A phenylalanine at the end of a helix, beside a patch of leucine, methionine and valine side chains, marked the binding site on this histidine-containing phosphotransfer (HPt) domain protein from Lachnospiraceae. The binder was a nanobody, numbered here sequentially along its chain. All structures and binding effects were computed, not measured, and may be mistaken.

Target: MSELLDKCKAYGADVTGAMERFMDDEELYEMCLEQFADDPGFAGLEKAVGEKQYKEAFEHAHALKGVAGNLGLTPLFEAVCELVEPLRAEDYSNIDAEYARIEEERERLNKLIGR

Starting nanobody: QVQLVESGGGLVQAGDSLRLSCAASGRIHSRLGPGWFRQALGKEREFVAVITSSDGSTYYTDSVKGRFTISRDNAKNTVYLQMNSLKPEDTAVYYCARFFDLGPDGGFENIIVLYWGQGTQVTVSS

Predicted structure:
């Protein structure tokens, strides 16, 4: 088990589920984590929320949810779910707080991969 | 360093065919499937055709099914897109890519593209 996977476990990631999907290919998993940290959907989500373009925000958040879930990034996945569901329901009463949680988890992801 | 270089684009008339090629330099991880994406002026980049690394299945966007074929030649580290019966709506910059498909059912709904090519212009006049 690599130092990266130990850090992922400490972060709260579902490493077992992720490694099953990646067939224990740790190098590929690391490459995908690094690319996901640069996913333009994060900037797209930030812009859409800031401009109150909530249908566009839903599309970005929904895509981020899928990737985060498949990478086993449970804390980030949960934060994204907490935004996706209100957006789906067109309940915008708490969007800024829900988005702020995603930004916090993105910062943790960046630290996890050495940024 | 992995670099992907597309070639074969150009100006053609509706009904014509083109074959795009994508040569890779450097080592491509075996789990990365090849794909072609395109971006028309003023639109978002969209998927066109992919080969999954898991079982070699191919998927196409609906508008190109039956007209476009993705293939690869592993010995040449090259991926192709054969485009038949071209329409003006196919006008776009075409990008080759290498991606990992995260979907549990072998679909490509959740992908991470690790490498993009520079793009080649395809213009189809009516």
């Amino acid at each position: 088990m690599s130092e990266l996977l130990d850090k992922c476990k400490a972060y709260g990631a579902d490493v077992t589920g992720a490694m099953e999907r990646f067939m224990d290919d740790e190098e590929l998993y690391e490459m995908c984590l690094e690319q996901f940290a640069d996913d333009p959907g994060f900037a797209g989500l930030e812009k859409a929320v800031g401009e109150k373009q909530y249908k566009e925000a839903f599309e970005h958040a929904h895509a981020l949810k899928g990737v985060a879930g498949n990478l086993g990034l449970t804390p980030l996945f949960e934060a994204v779910c907490e935004l996706v569901e209100p957006l789906r329901a067109e309940d915008y009463s708490n969007i800024d707080a829900e988005y702020a949680r995603i930004e916090e988890e993105r910062e943790r992801l960046n630290k996890l991969i050495g940024r | 360093q992995v670099q992907l270089v597309e070639s074969g684009g150009g100006l053609v008339q509706a009904g014509d065919s083109l074959r795009l090629s994508c040569a890779a330099s450097g080592r491509i991880h075996s789990r990365l499937g090849p794909g072609w994406f395109r971006q028309a002026l003023g639109k978002e980049r969209e998927f066109v055709a992919v080969i999954t690394s898991s079982d070699g299945s191919t998927y196409y966007t609906d508008s190109v099914k039956g007209r476009f074929t993705i293939s690869r030649d592993n010995a040449k580290n090259t991926v192709y897109l054969q485009m038949n019966s071209l329409k003006p709506e196919d006008t776009a910059v075409y990008y080759c890519a290498r991606f990992f498909d995260l979907g549990p059912d072998g679909g490509f709904e959740n992908i991470i593209v690790l490498y993009w090519g520079q793009g080649t212009q395809v213009t189809v006049s009516s």

The nanobody's CDR1 lay against target M23, D25 and L28, while CDR3 covered the helical surface from target F22, M31, C32 and Q35 across to G66, V67, N70 and L71. Each design was compared with the parent sequence, the best one so far. All mutations were in the binder.

## Design 1: R31->V

R31 in CDR1, which packed against target M23 and L28, became valine. The design underperformed badly in silico and yielded no reliable complex. A short, branched side chain probably could not span the same distance.

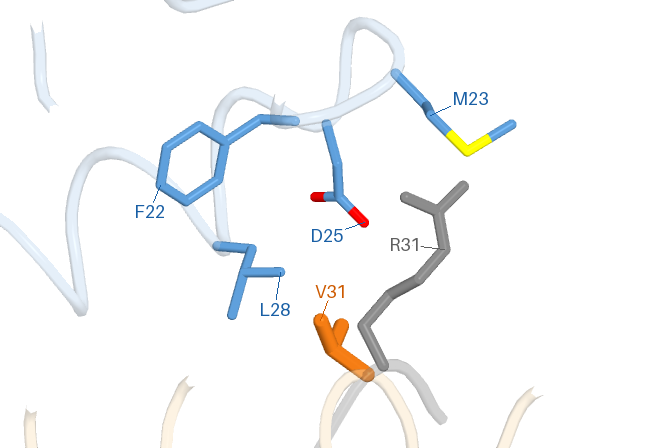
R31->V overlaid on the parent pose near target M23 and L28, with the old side chain gray, the new one orange and target residues blue. These views use one predicted model apiece and draw its polar contacts as dashes; the text follows the consensus of the predictions, so the two can differ.

## Design 2: L32->I

Binder L32 only grazed target L28 before its exchange for isoleucine. The result was far inferior by the score, with no dependable pose. So faint a contact did not explain this, though branching nearer the backbone may have disturbed CDR1.

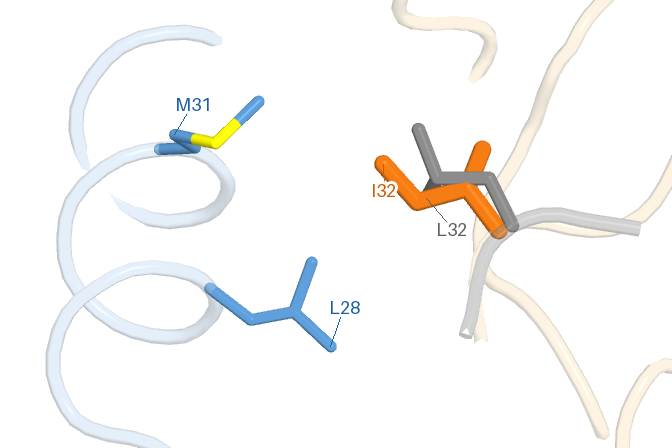
L32->I overlaid on the parent pose, with target L28 and M31.

## Design 3: R31->M

Methionine replaced the arginine lying against target M23 and L28. This was predicted to impair binding severely, and no convincing complex formed. Since a long nonpolar chain fared like valine, arginine's charged tip probably mattered as well as its reach.

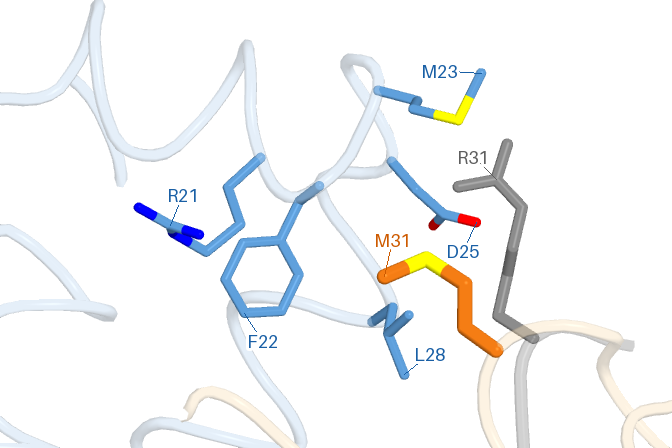
R31->M overlaid on the parent pose, with target F22, M23, D25 and L28.

## Design 4: H29->V

Binder H29 hydrogen-bonded to target D25 and rested on L28. With valine there, the nanobody was much less likely to bind, by the model, and could not be placed with confidence. Valine's side chain cannot donate a hydrogen bond, a plausible cause.

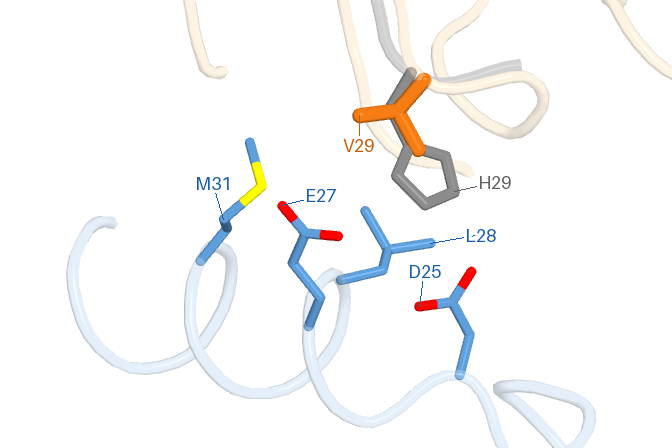
H29->V overlaid on the parent pose, with target D25, E27, L28 and M31.

## Design 5: Y115->H

Y115 in CDR3, which leaned on target M31, became histidine. The mutation was computed to be strongly unfavorable, leaving the pose uncertain. A smaller, more polar ring may have covered the methionine poorly or given the loop less support.

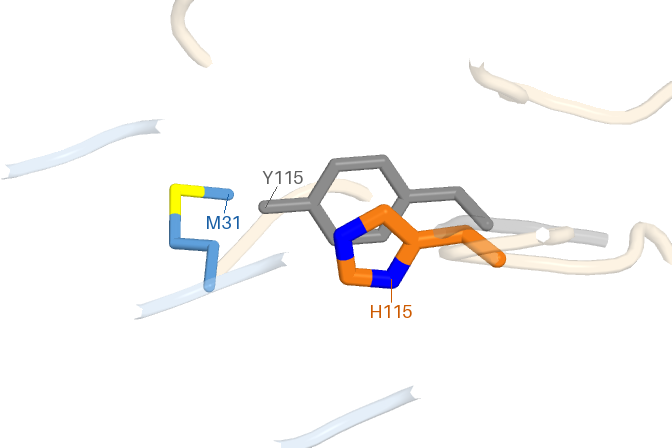
Y115->H overlaid on the parent pose, with target M31.

## Design 6: G33->D

Aspartate replaced G33, a CDR1 residue with no lasting target contact. The design outperformed the starting nanobody in silico and became the parent sequence. D33 also stayed clear of the target, but binder H29 gained packing on target E27 and M31, and binder R31 formed a salt bridge with target D25. Replacing a flexible glycine may have steadied the loop.

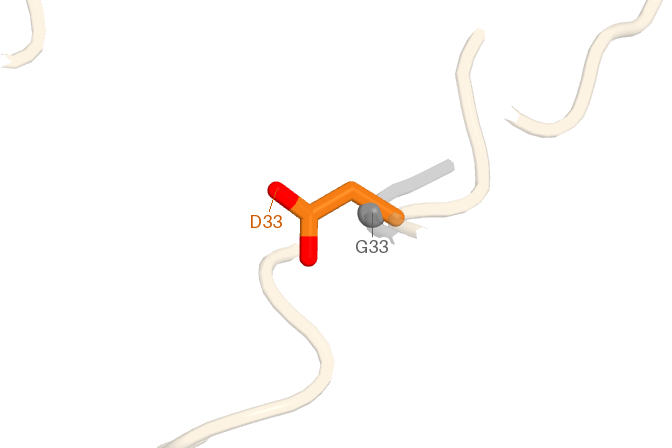
G33->D, with no target residue near enough to be drawn.

## Design 7: L102->K, G103->E, Y115->F

Of these CDR3 residues, L102 packed on target F22, V67 and N70, while G103 brushed N70 and Y115 now only skimmed M31. Together the mutations were predicted to impair binding greatly. No credible pose emerged. A charge on the hydrophobic patch was a likely burden, but the three effects could not be separated.

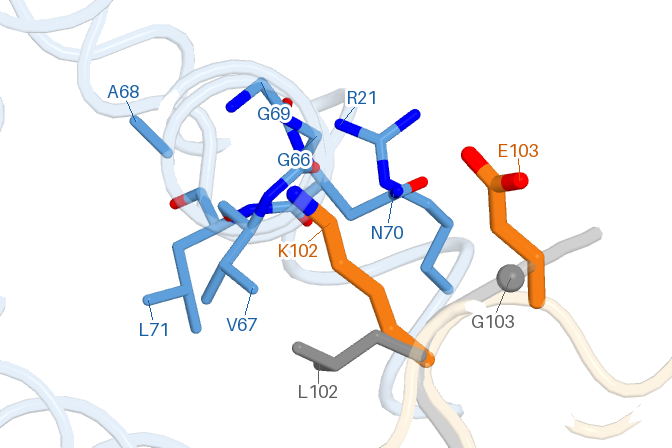
L102->K and G103->E overlaid on the parent pose, with target V67, N70 and L71.

## Design 8: N110->I

N110 in CDR3, resting on target G66, became isoleucine. This design was superior by the score and was carried forward. I110 covered both G66 and V67, and binder L102 reached target L71, although binder F100 lost contact with target M23. Glycine leaves an open spot on a helix, which a nonpolar side chain plausibly filled better.

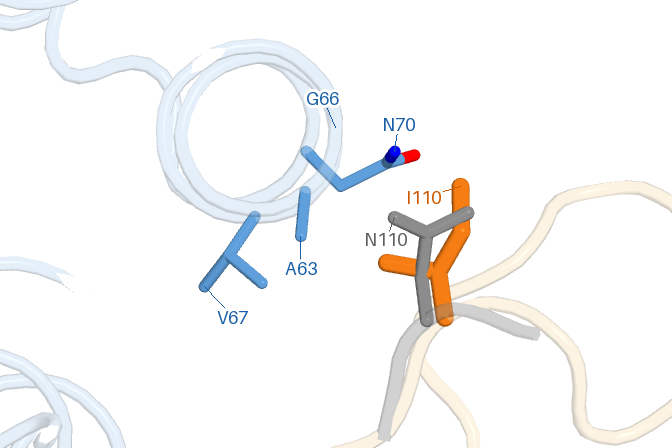
N110->I, with target A63, G66, V67 and N70.

## Design 9: L102->G, P104->G, I111->V

Binder L102 sat on target F22, V67 and L71, whereas P104 and I111 lightly touched N70 and V67, respectively. The triple mutant underperformed in silico. V111 packed on V67 and N70, but G102 merely brushed N70 and G104 made no stable contact. The pose shifted, and CDR1 lost the contacts gained in design 6. Removing the leucine was a likely contributor, though it was not isolated.

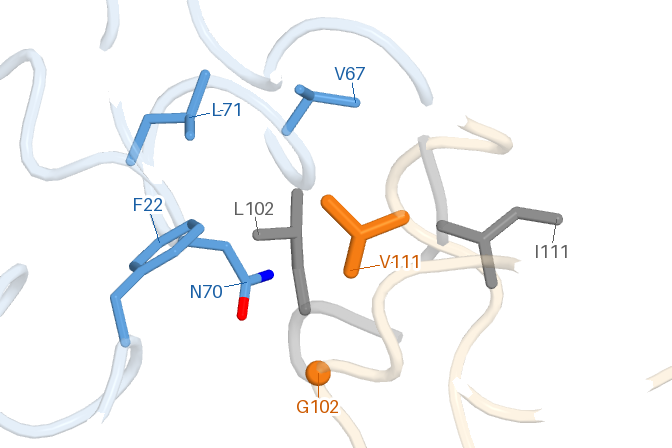
L102->G and I111->V, with target F22, V67, N70 and L71.

## Design 10: I110->Y

Tyrosine took the place of the isoleucine covering target G66 and V67. The change was computed to be unfavorable. Y110 touched the same residues, so the contacts offered no explanation; a compact aliphatic group may simply have fitted better.

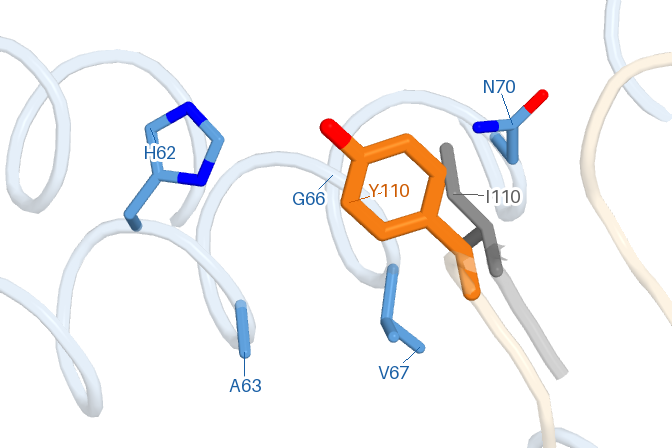
I110->Y, with target H62, A63, G66 and V67.

## Design 11: I110->V, I112->R, L114->F

In the parent sequence, I110 covered target G66 and V67, I112 lay among C32, Q35, V67 and L71, and L114 met M31 and Q35. By the model, the combination was less likely to bind. R112 formed a salt bridge with target D39 and a hydrogen bond to Q35, as did the backbone of binder V113 with Q35, and F114 added C32. However, V110 lost G66, R112 lost C32 and L71, and binder F100 lost C32. The polar gains apparently did not repay the lost packing.

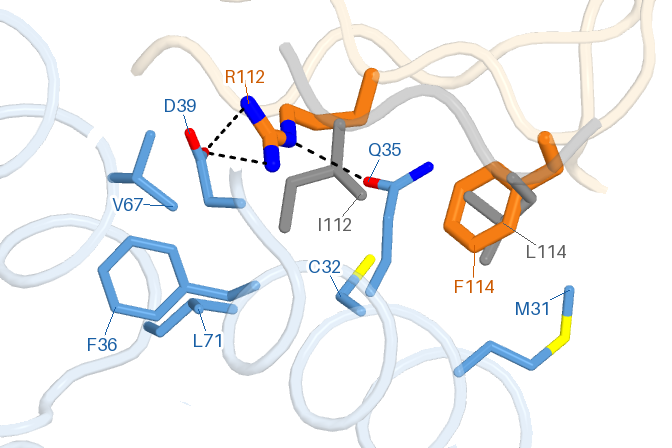
I112->R and L114->F, with target M31, C32, Q35, D39 and L71.

## Design 12: L32->F

Binder L32, in glancing contact with target L28 and M31, was enlarged to phenylalanine. The design fell far below the parent sequence by the score and had no trustworthy pose. As with isoleucine, altered shape may have upset CDR1.

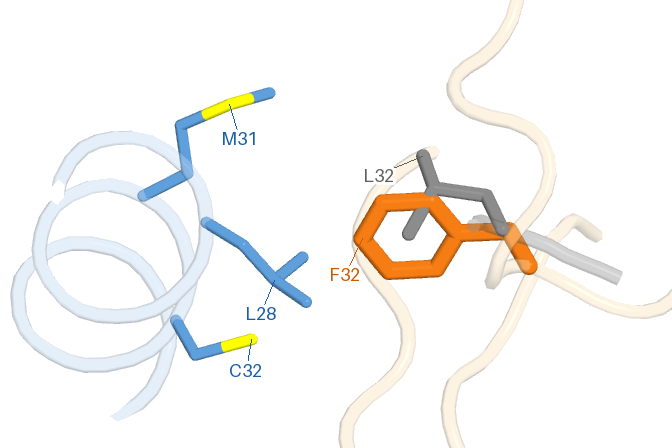
L32->F, with target L28, M31 and C32.

## Design 13: S53->A, F100->V, P104->G

S53 in CDR2 had no regular target contact, F100 packed on target F22, L28 and C32, and P104 grazed N70. This set was predicted to improve binding and became the parent sequence. V100 kept L28 and C32 but gave up F22, while A53 and G104 made no persistent contacts. The gain had no evident source in the contacts and could not be assigned to one mutation.

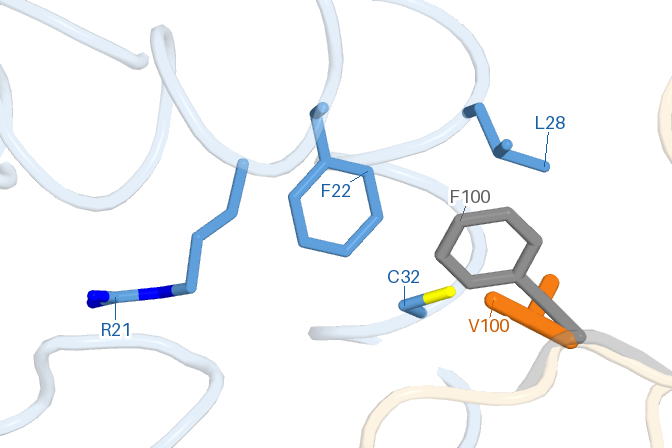
F100->V, with target F22, L28 and C32.

## Design 14: L102->K

Lysine alone replaced the leucine that spanned target F22, V67, N70 and L71. In silico, it underperformed by a wide margin. K102 only skimmed target R21 and N70. Binder I111 and I112 picked up N70 and F36, respectively, but I110 lost G66 and V67, and I112 lost L71. The charge probably kept this side chain off the hydrophobic patch, unsettling its neighbors.

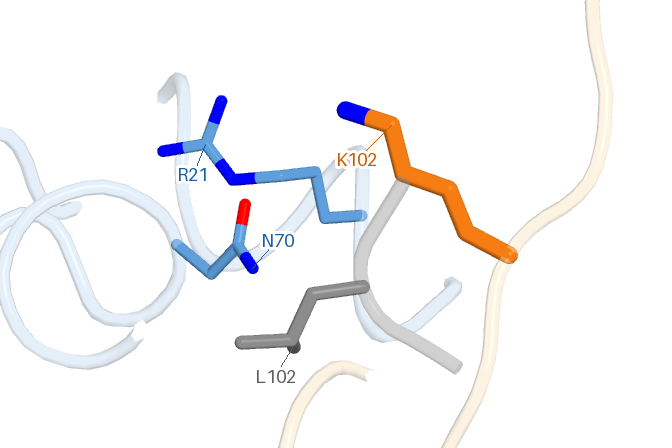
L102->K, with the old binder overlaid on the new pose beside target R21 and N70.

## Design 15: R31->K, L32->F, I110->L

Binder R31 now hydrogen-bonded to the backbone of target F22, packed on M23, D25 and L28, and salt-bridged D25. Binder L32 brushed L28, and I110 covered G66 and V67. The three mutations were computed to be highly unfavorable, with no reliable placement. Lysine lacks arginine's broad hydrogen-bonding group, but L32->F had been costly alone and might have accounted for the result.

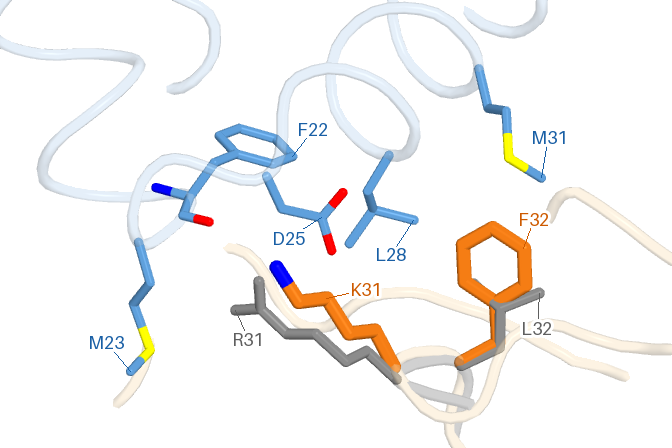
R31->K and L32->F overlaid on the parent pose, with target F22, M23, D25 and L28.

## Design 16: L32->A

Binder L32, still just touching target L28, was trimmed to alanine. The design was inferior by the score. A32 had no consistent target contact. With smaller, larger and differently branched replacements all predicted to weaken binding, leucine probably helped shape CDR1.

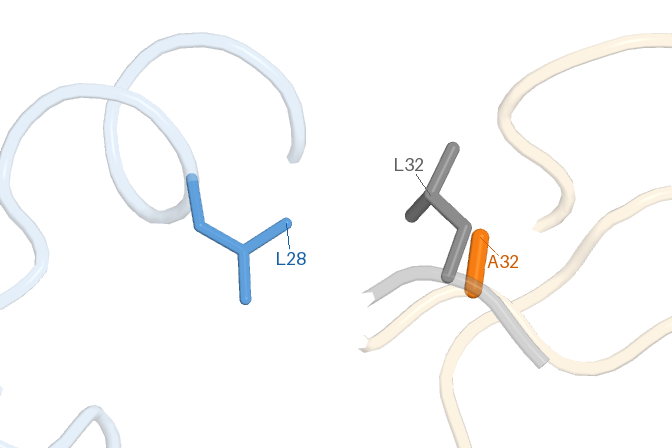
L32->A, with target L28.

## Design 17: L102->W, I112->F, L114->T

L102 packed on target F22, V67, N70 and L71, I112 on C32, Q35, V67 and L71, and L114 on M31 and Q35. The model rated the new design far less likely to bind. Both aromatic rings lost L71, although F112 gained F36, and T114 kept only M31. Binder L32 gained target M31, but V100 lost L28 and C32. The bulkier rings may have lifted CDR3 out of its close fit.

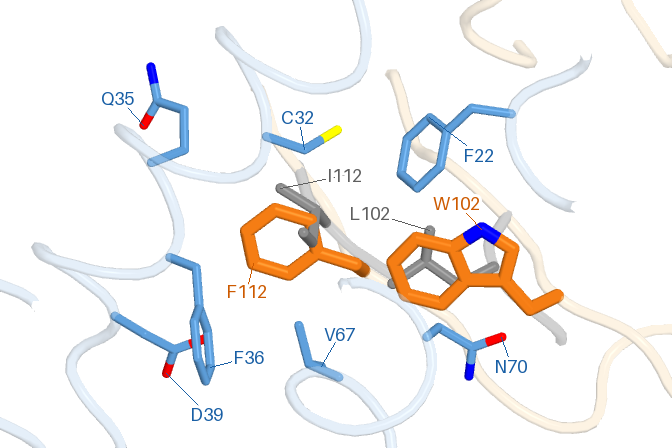
I112->F and L102->W, with target F22, C32, F36, V67 and N70.

## The resulting nanobody

Design 13 was the best overall, carrying G33->D, S53->A, F100->V, P104->G and N110->I. It far outperformed the starting nanobody in silico, with a confidently predicted interface.

Final sequence: QVQLVESGGGLVQAGDSLRLSCAASGRIHSRLDPGWFRQALGKEREFVAVITASDGSTYYTDSVKGRFTISRDNAKNTVYLQMNSLKPEDTAVYYCARFVDLGGDGGFEIIIVLYWGQGTQVTVSS

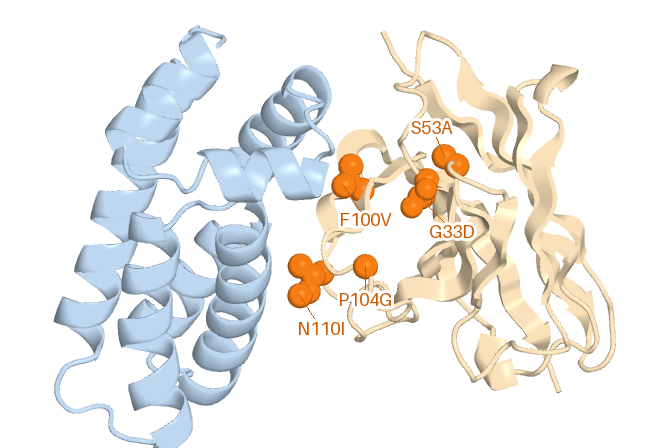
The final complex, with the target pale blue, the binder pale orange and side chains that differ from the start as orange spheres.

At the site's polar edge, the predictions favored binder H29 and R31, which both engaged target D25 while packing on L28. Nonpolar replacements at either position were strongly disfavored. Nearby, leucine was preferred at binder position 32 and aspartate over glycine at 33, despite little or no target contact.

Across the helices, the predictions favored aliphatic CDR3 side chains: V100 on target L28 and C32, L102 on F22, V67 and L71, I110 on G66 and V67, I112 among C32, Q35, V67 and L71, and L114 on M31 and Q35. They argued against lysine at binder position 102, tyrosine at 110 and histidine in place of Y115. Combined mutations also cautioned, less conclusively, against large rings at 102 and 112 and against trading hydrophobic packing for a salt bridge.